Client: The target is an OB-fold nucleic acid binding domain-containing protein from Paracoccus: MLYCPLPGRRRHPLHAPADTGAGDWSGFEDELTSLDATITDLALSGRNPSLQVRARDGLNWTIELVSRDRMLSAGLTERLAAPGDAVSVTGRLSRNTSDTHIKALRLTIAGRAFELFPEELAEG

The starting binder is a nanobody: QVQLQESGGGLEQPGGSLRLSCATSGVDFRIRIVGWYRQAPGKQRELVATFIGEGNIEYADFVEGRFTISRDNAKNTVYLQMNGLRPEDTAVYYCHALALDRARKENDHYWGQGTQVTVSS

Backbone model:
């Protein structure tokens, strides 16, 4: 069970960074959610990198990822993921409750962990 | 924090009917997804039917129109009406919810303890 308090904990980085890349969270809940799933399709080279997955709940979910630059910085490349790979994601759900869509903060693909927004999870 | 209690399982003959109930309770929570899963011996747990948000419903292909999910929000209860039962429907049926615990400010997965459905001649 993953816990994350609401925004407002301090935890501004020491560097006053620009927004954290692909970090438009306006359509997403503040609360964290975790899912376990299997990759069914990948769209890693487009404008909106994403994974389609079949979650353990039996539903298809879209995992929204981050910009290509941030994916490369986190070590996530197309060669590390394929349909059939296990994935575990922690992120924020779409505010549209009929939409099975999670924007990833952290994910594990085939046993390898990727922190896409480490500063969003560093302080509770 | 969120509690799920199933009832209504039992022994039926092929072609028979059962109605499962899942009472949801707890303090200060919001349900986002709630529905029914089943697990037969030696198999993985699989979706049967679920509500997604307010009105979207997903059924597994094997249901083939035989089962209907419904809910009574006044009673915080989700139902699975099972008609045309077959031996392959024999399984433990679980209620599942993806729900926000508002005190913990986190969505989490909650499972009931399960109710046995057995279909045999």
């Amino acid at each position: 069970m993953l816990y994350c308090p609401l925004p407002g904990r301090r935890r501004h980085p020491l560097h006053a960074p620009a927004d954290t890349g692909a970090g438009d969270w306006s359509g997403f809940e503040d609360e964290l959610t975790s899912l376990d799933a299997t990759i069914t399709d990948l769209a890693l080279s487009g404008r909106n990198p994403s994974l389609q997955v079949r979650a353990r709940d039996g539903l298809n979910w879209t995992i929204e990822l981050v910009s290509r630059d941030r994916m490369l910085s986190a070590g996530l490349t197309e060669r590390l993921a394929a349909p059939g790979d296990a994935v575990s994601v922690t992120g924020r759900l779409s505010r549209n409750t009929s939409d099975t869509h999670i924007k990833a903060l952290r994910l594990t693909i085939a046993g390898r962990a990727f922190e896409l927004f480490p500063e969003e999870l560093a302080e509770g | 924090q969120v509690q799920l209690q199933e009832s209504g399982g039992g022994l039926e003959q092929p072609g028979g009917s059962l109605r499962l109930s899942c009472a949801t309770s707890g303090v200060d929570f919001r349900i986002r997804i709630v529905g029914w899963y089943r697990q037969a011996p030696g198999k993985q747990r699989e979706l049967v039917a679920t509500f997604i948000g307010e009105g979207n419903i997903e059924y597994a292909d094997f249901v083939e129109g035989r089962f209907t999910i419904s809910r009574d929000n006044a009673k915080n209860t989700v139902y699975l009406q099972m008609n045309g039962l077959r031996p392959e429907d024999t399984a433990v049926y679980y209620c599942h919810a993806l729900a926000l615990d508002r005190a913990r400010k986190e969505n989490d997965h909650y499972w009931g303890q399960g109710t046995q459905v057995t279909v045999s001649s």

Where do they meet?

Consultant: At target strands carrying Thr33 to Leu35, Gly58, Leu59, Trp61 and Leu93, and loops carrying Glu29, Glu31, Leu32, Asp57, Ser94 and Asn96 to Thr100. Numbering is sequential along each chain, with no antibody scheme. Every structure and outcome here is computed, and none is measured experimentally.

Client: The binder's Ile33, in CDR1, rests against target Leu59 and Trp61. Is I33M positive, negative or null for affinity?

Consultant: Strongly negative, by prediction. The model finds no reliable docking, which suggests this hydrophobic patch prefers compact, branched isoleucine to flexible methionine.

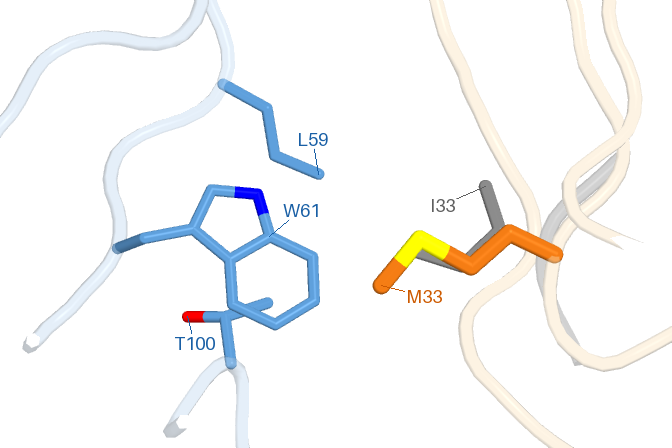
I33M beside target Leu59, Trp61 and Thr100, with the old side chain gray, the new one orange and target residues blue. Dashes in these pictures mark polar contacts in a single prediction; the description keeps to bonds found in a majority of the models.

Client: In CDR3, Leu98 touches target Trp61, Leu100 touches target Glu31, and Asn107 hydrogen-bonds to target Leu32 and Thr33. Do L98W, L100K and N107R together improve, impair or maintain binding?

Consultant: They likely impair it. Lys100 and Arg107 form salt bridges to target Glu31 and Glu29, and Trp98 touches more surface. But position 107 loses its backbone pairing, the binder's Arg30 its salt bridge, and its Arg32 some backbone bonds. The gains may not repay those losses, though no single replacement can be blamed.

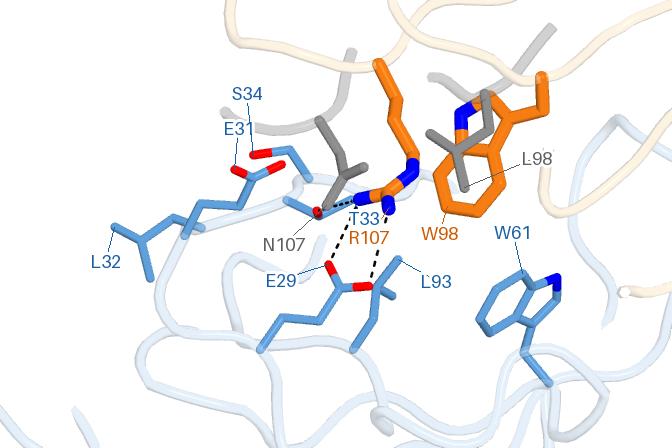
N107R and L98W near target Glu29, Thr33, Trp61 and Leu93.

Client: Arg102 in CDR3 makes no lasting target contact. What is the predicted effect of R102S?

Consultant: Positive, so this candidate becomes the current lead. Serine makes no lasting contact either, leaving the gain unexplained.

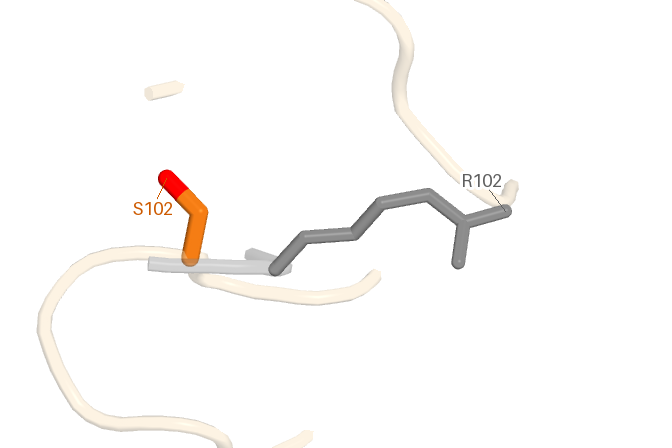
R102S, with no target residue near enough to draw.

Client: Asn56 in CDR2 lies against target Ser98 and hydrogen-bonds to its backbone. Is the N56R candidate stronger or weaker than the current lead?

Consultant: Stronger, in the model, and it is carried forward. Arginine keeps the same contacts. Its charge may suit the nearby target Asp99, although no salt bridge appears.

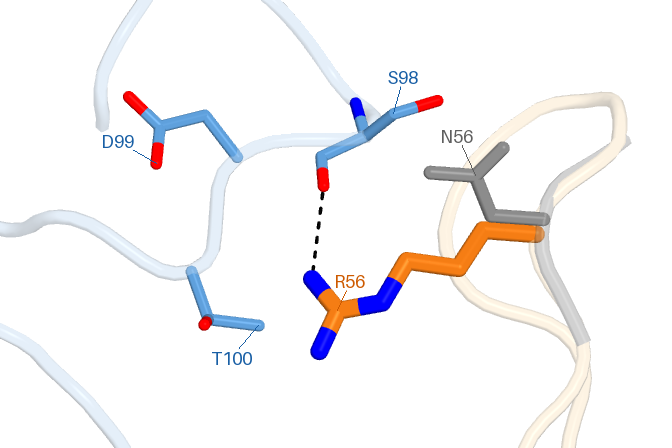
N56R beside target Ser98, Asp99 and Thr100.

Client: Glu54 in CDR2 only grazes target Thr97 and Ser98. How would you characterise E54L?

Consultant: Very unfavourable: predicted binding suffers badly, and no dependable complex emerges. Such faint contacts don't explain that; perhaps this loop needs a polar residue here.

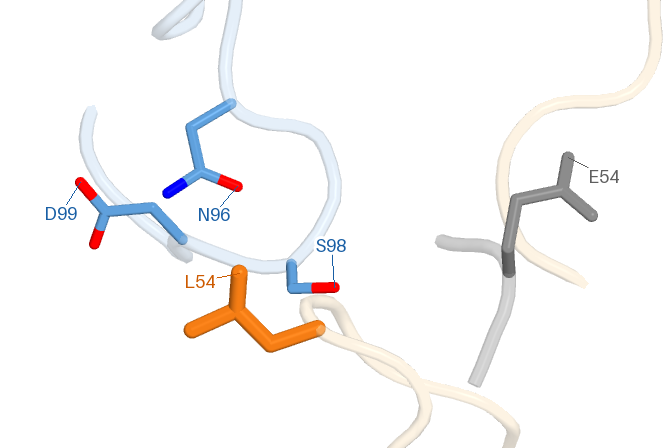
E54L in an overlay with target Asn96, Ser98 and Asp99.

Client: Arg56 now holds the bond to target Ser98's backbone. How do you rate R56W?

Consultant: Heavily negative, most likely. Tryptophan touches target Arg9 and Ser98 but drops the hydrogen bond, the binder shifts, and its Ile52 leaves target Leu59. A bulky ring probably cannot bond here as asparagine and arginine do.

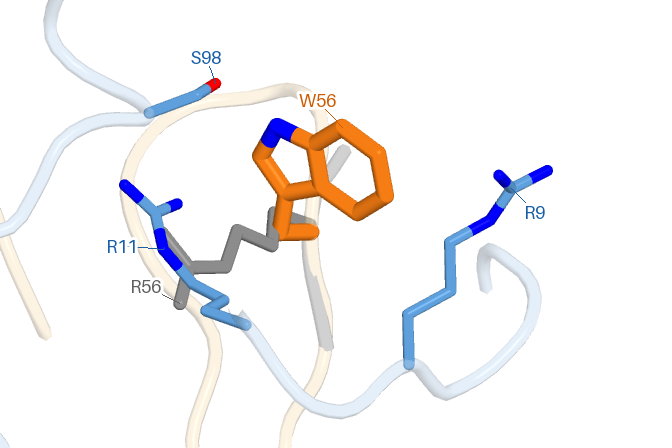
R56W in an overlay with target Arg9, Arg11 and Ser98.

Client: Gly53 in CDR2 just brushes target Thr97. What is your estimate for G53A?

Consultant: It likely impairs binding. Alanine meets target Thr97 and Ser98, while the binder's Ile52 loses Ser98. Even a methyl group seems to crowd this close approach.

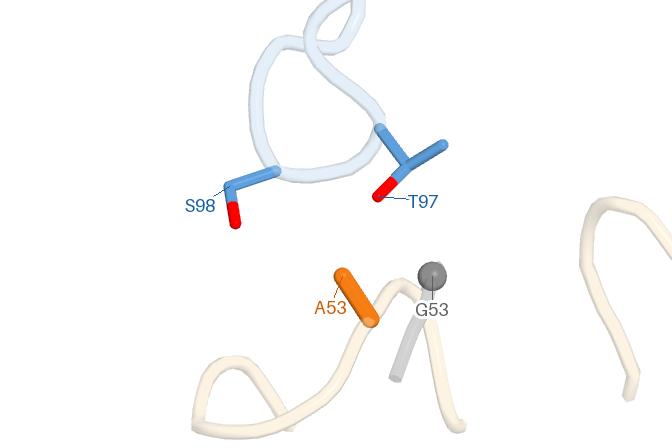
G53A beside target Thr97 and Ser98.

Client: In CDR1, Arg30 and Arg32 both form salt bridges with target Glu29. Arg32 also lies against target Leu93 and Thr97 and bonds to the backbone of Ser94, Thr97 and Asp99. Ile52 in CDR2 contacts target Leu59, Ser98 and Thr100. What is the effect of R30Y, R32W and I52T together?

Consultant: Sharply negative, as modelled, with no credible docking. Losing both charges and some hydrophobic bulk could account for it, but this candidate cannot separate them.

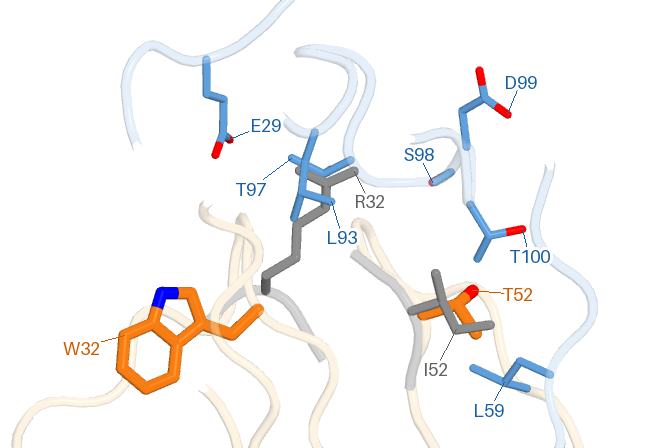
R32W and I52T in an overlay with target Glu29, Leu59, Leu93 and Thr97 to Thr100.

Client: Take Ile52 alone, against target Leu59, Ser98 and Thr100. Stronger or weaker with I52L?

Consultant: Much weaker, by prediction. Leucine keeps target Leu59 and Thr100 but loses Ser98, and the binder's framework Tyr37 loses its bond to target Asp57's backbone. The two side chains are isomers, so branching probably matters.

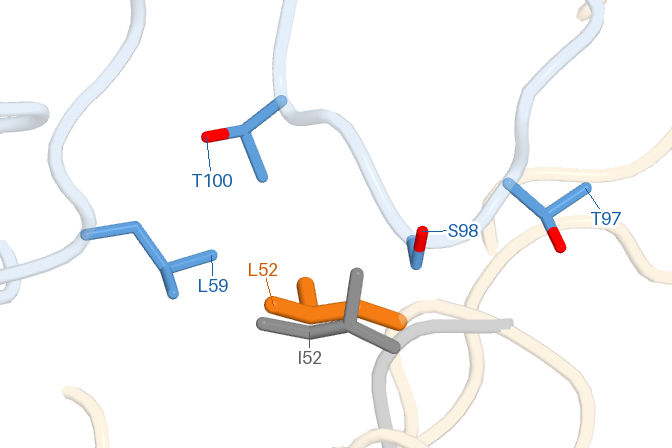
I52L beside target Leu59, Thr97, Ser98 and Thr100.

Client: Arg32 links target Glu29 to the backbone of the Ser94 to Asp99 loop. How would you characterise R32S?

Consultant: Highly unfavourable in the model, which cannot place the binder with confidence. Serine presumably lacks the reach and charge for that link.

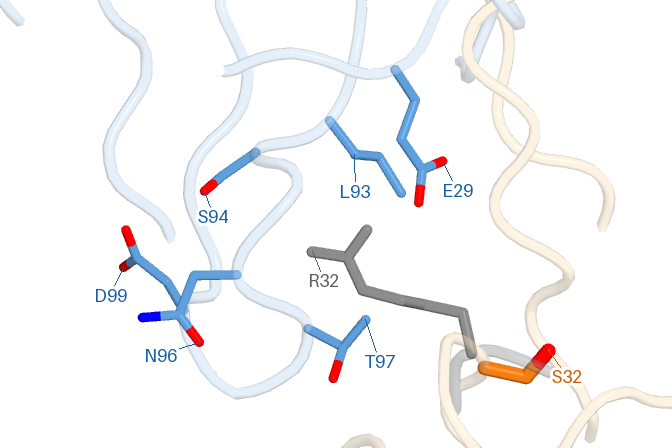
R32S in an overlay with target Glu29, Leu93, Ser94, Thr97 and Asp99.

Client: Besides Arg32's network, the binder's Glu58 in CDR2 touches target Leu59, and its Asn107 bonds to target Leu32 and Thr33. How do you rate R32K, E58D and N107S together?

Consultant: Very negative, most likely. Ser107 preserves its contacts and Asp58 scarcely reaches target Leu59. Lys32 keeps only target Leu93 and Ser94, and the binder's Ile52 and His109 also lose contacts. Lysine may be unable to replace arginine's broad fan of hydrogen-bond donors, though the other replacements could contribute.

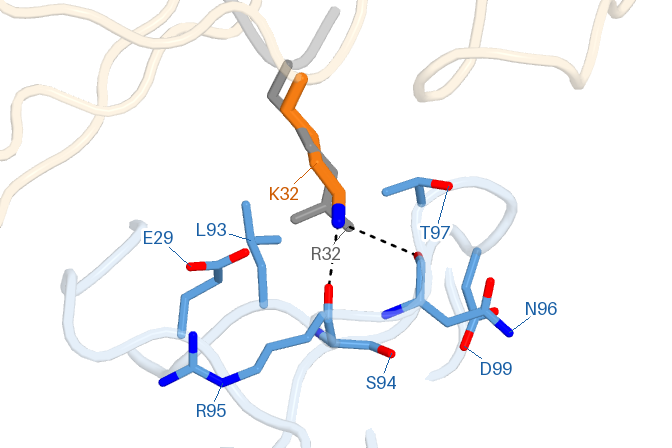
R32K near target Glu29, Leu93 to Thr97 and Asp99.

Client: Arg32 also leans on target Leu93 and Thr97. Does R32L improve, impair or maintain binding?

Consultant: It likely impairs it severely, and no trustworthy arrangement results. Hydrophobic contact alone apparently cannot replace the salt bridge and backbone bonds.

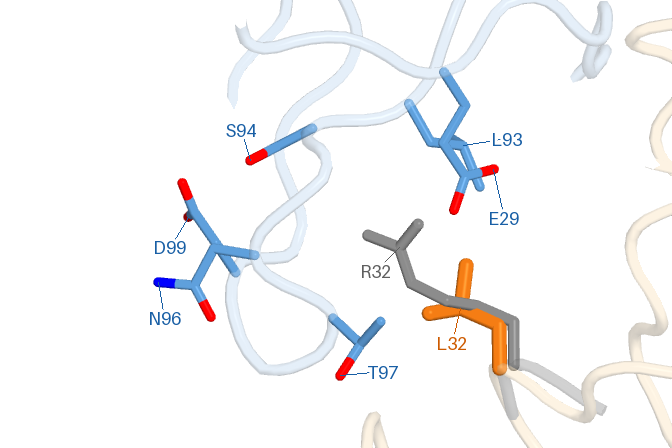
R32L in an overlay with target Glu29, Leu93, Ser94, Thr97 and Asp99.

Client: Arg30 has its own salt bridge to target Glu29. The effect of R30K?

Consultant: Neutral, as computed, so the current lead stays. Lysine holds no persistent contact, suggesting this bridge contributes little.

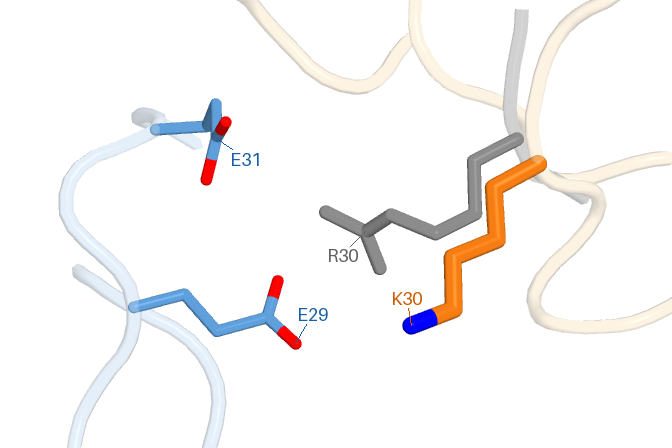
R30K near target Glu29 and Glu31.

Client: Back to Ile52 and its contacts with target Leu59, Ser98 and Thr100. Is I52S stronger or weaker?

Consultant: Far weaker, the model says. Serine loses those contacts and merely skims target Thr97. Together with the leucine result, this points to a need for both bulk and shape.

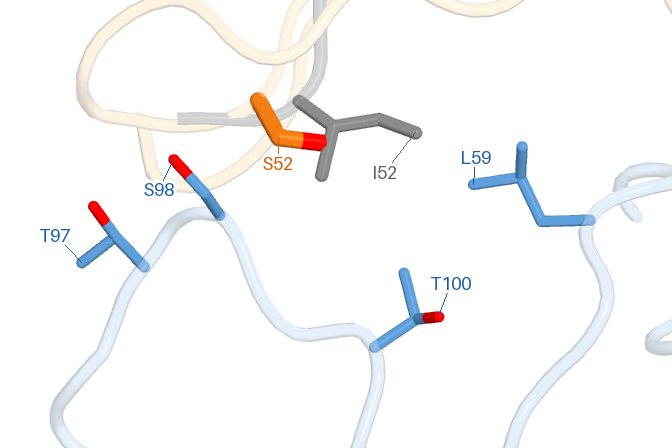
I52S beside target Leu59, Thr97, Ser98 and Thr100.

Client: The binder's Gly55 in CDR2 and Asp101 in CDR3 have no stable contacts, while its Glu58 touches target Leu59. How would you characterise G55V, E58A and D101N together?

Consultant: Favourable: predicted binding improves, and all three join the current lead. Val55 and Ala58 lightly touch target Ser98 and Leu59 respectively, Asn101 stays clear, and the binder's Glu106 now meets target Leu32. Shedding negative charge may help against an acidic site, but no replacement is isolated.

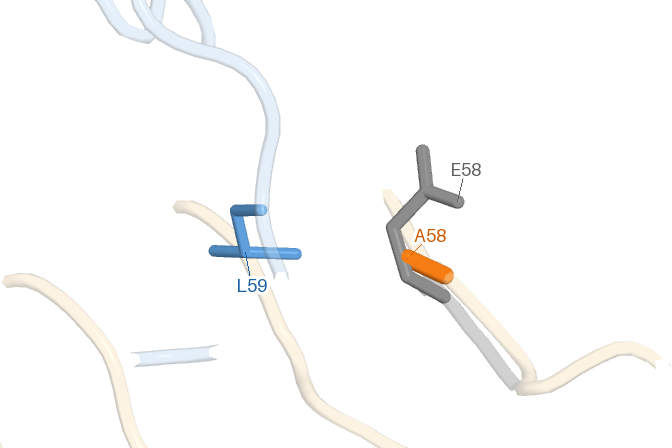
E58A beside target Leu59.

Client: In this lead, Arg32 bridges to target Glu29 and bonds to the backbone of Ser94, Asn96 and Asp99. How do you rate R32N?

Consultant: Decidedly negative, most likely. The binder docks differently, with Asn32 bonding to target Asp57's backbone. Like serine, asparagine is probably too short and lacks the needed charge.

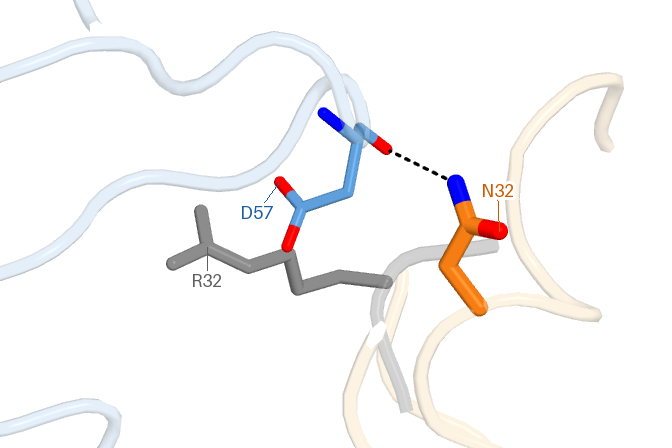
R32N in an overlay with target Asp57.

Client: The binder's Leu98 in CDR3 now sits against target Thr33. What is your estimate for L98I?

Consultant: It likely impairs binding greatly. Isoleucine gives up target Thr33 for glancing contacts with Leu35, Asp57 and Trp61, and the binder's Glu106 loses target Leu32. Branching nearer the backbone may fit poorly here.

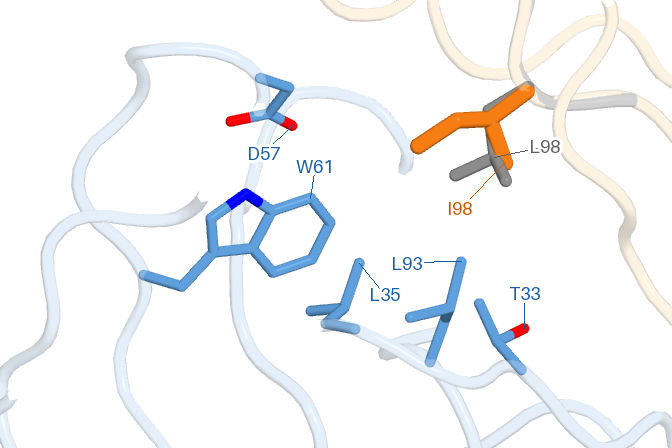
L98I among target Thr33, Leu35, Asp57, Trp61 and Leu93.

Client: Which design is best overall?

Consultant: The one with R102S, N56R, G55V, E58A and D101N. It is predicted to bind far better than the start, with a confidently modelled interface: QVQLQESGGGLEQPGGSLRLSCATSGVDFRIRIVGWYRQAPGKQRELVATFIGEVRIAYADFVEGRFTISRDNAKNTVYLQMNGLRPEDTAVYYCHALALNSARKENDHYWGQGTQVTVSS

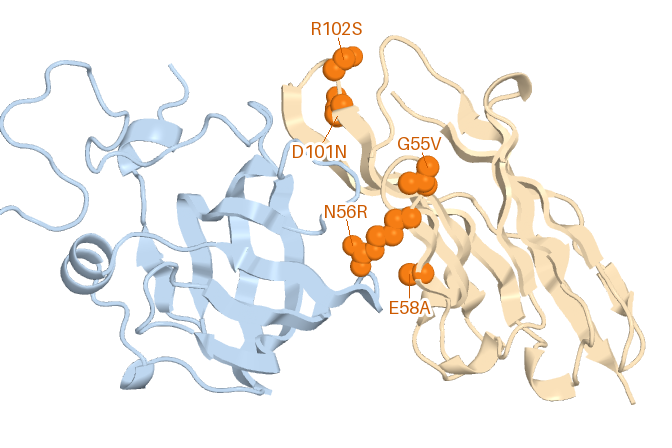
The final complex, with the target pale blue, the binder pale orange and changed side chains as orange spheres.

Client: What does this target want from a binder?

Consultant: The predictions favour Arg32, whose length, charge and donors tie target Glu29 to the Ser94 to Asp99 loop. They favour exact hydrophobic shapes: the binder's Ile33 against target Trp61, Ile52 against Leu59, and Leu98 against Thr33. Its CDR2 does best with glycine at 53, glutamate retained at 54, and arginine at 56 bonding to target Ser98. The binder's Tyr37, Asn107 and His109 add bonds to the target backbone, though none is tested alone.

Avoid replacing Arg32, swapping leucine and isoleucine as though they were equivalent, or crowding target Thr97 and Ser98. The predicted gains come from the interface's edges, with its core residues left intact.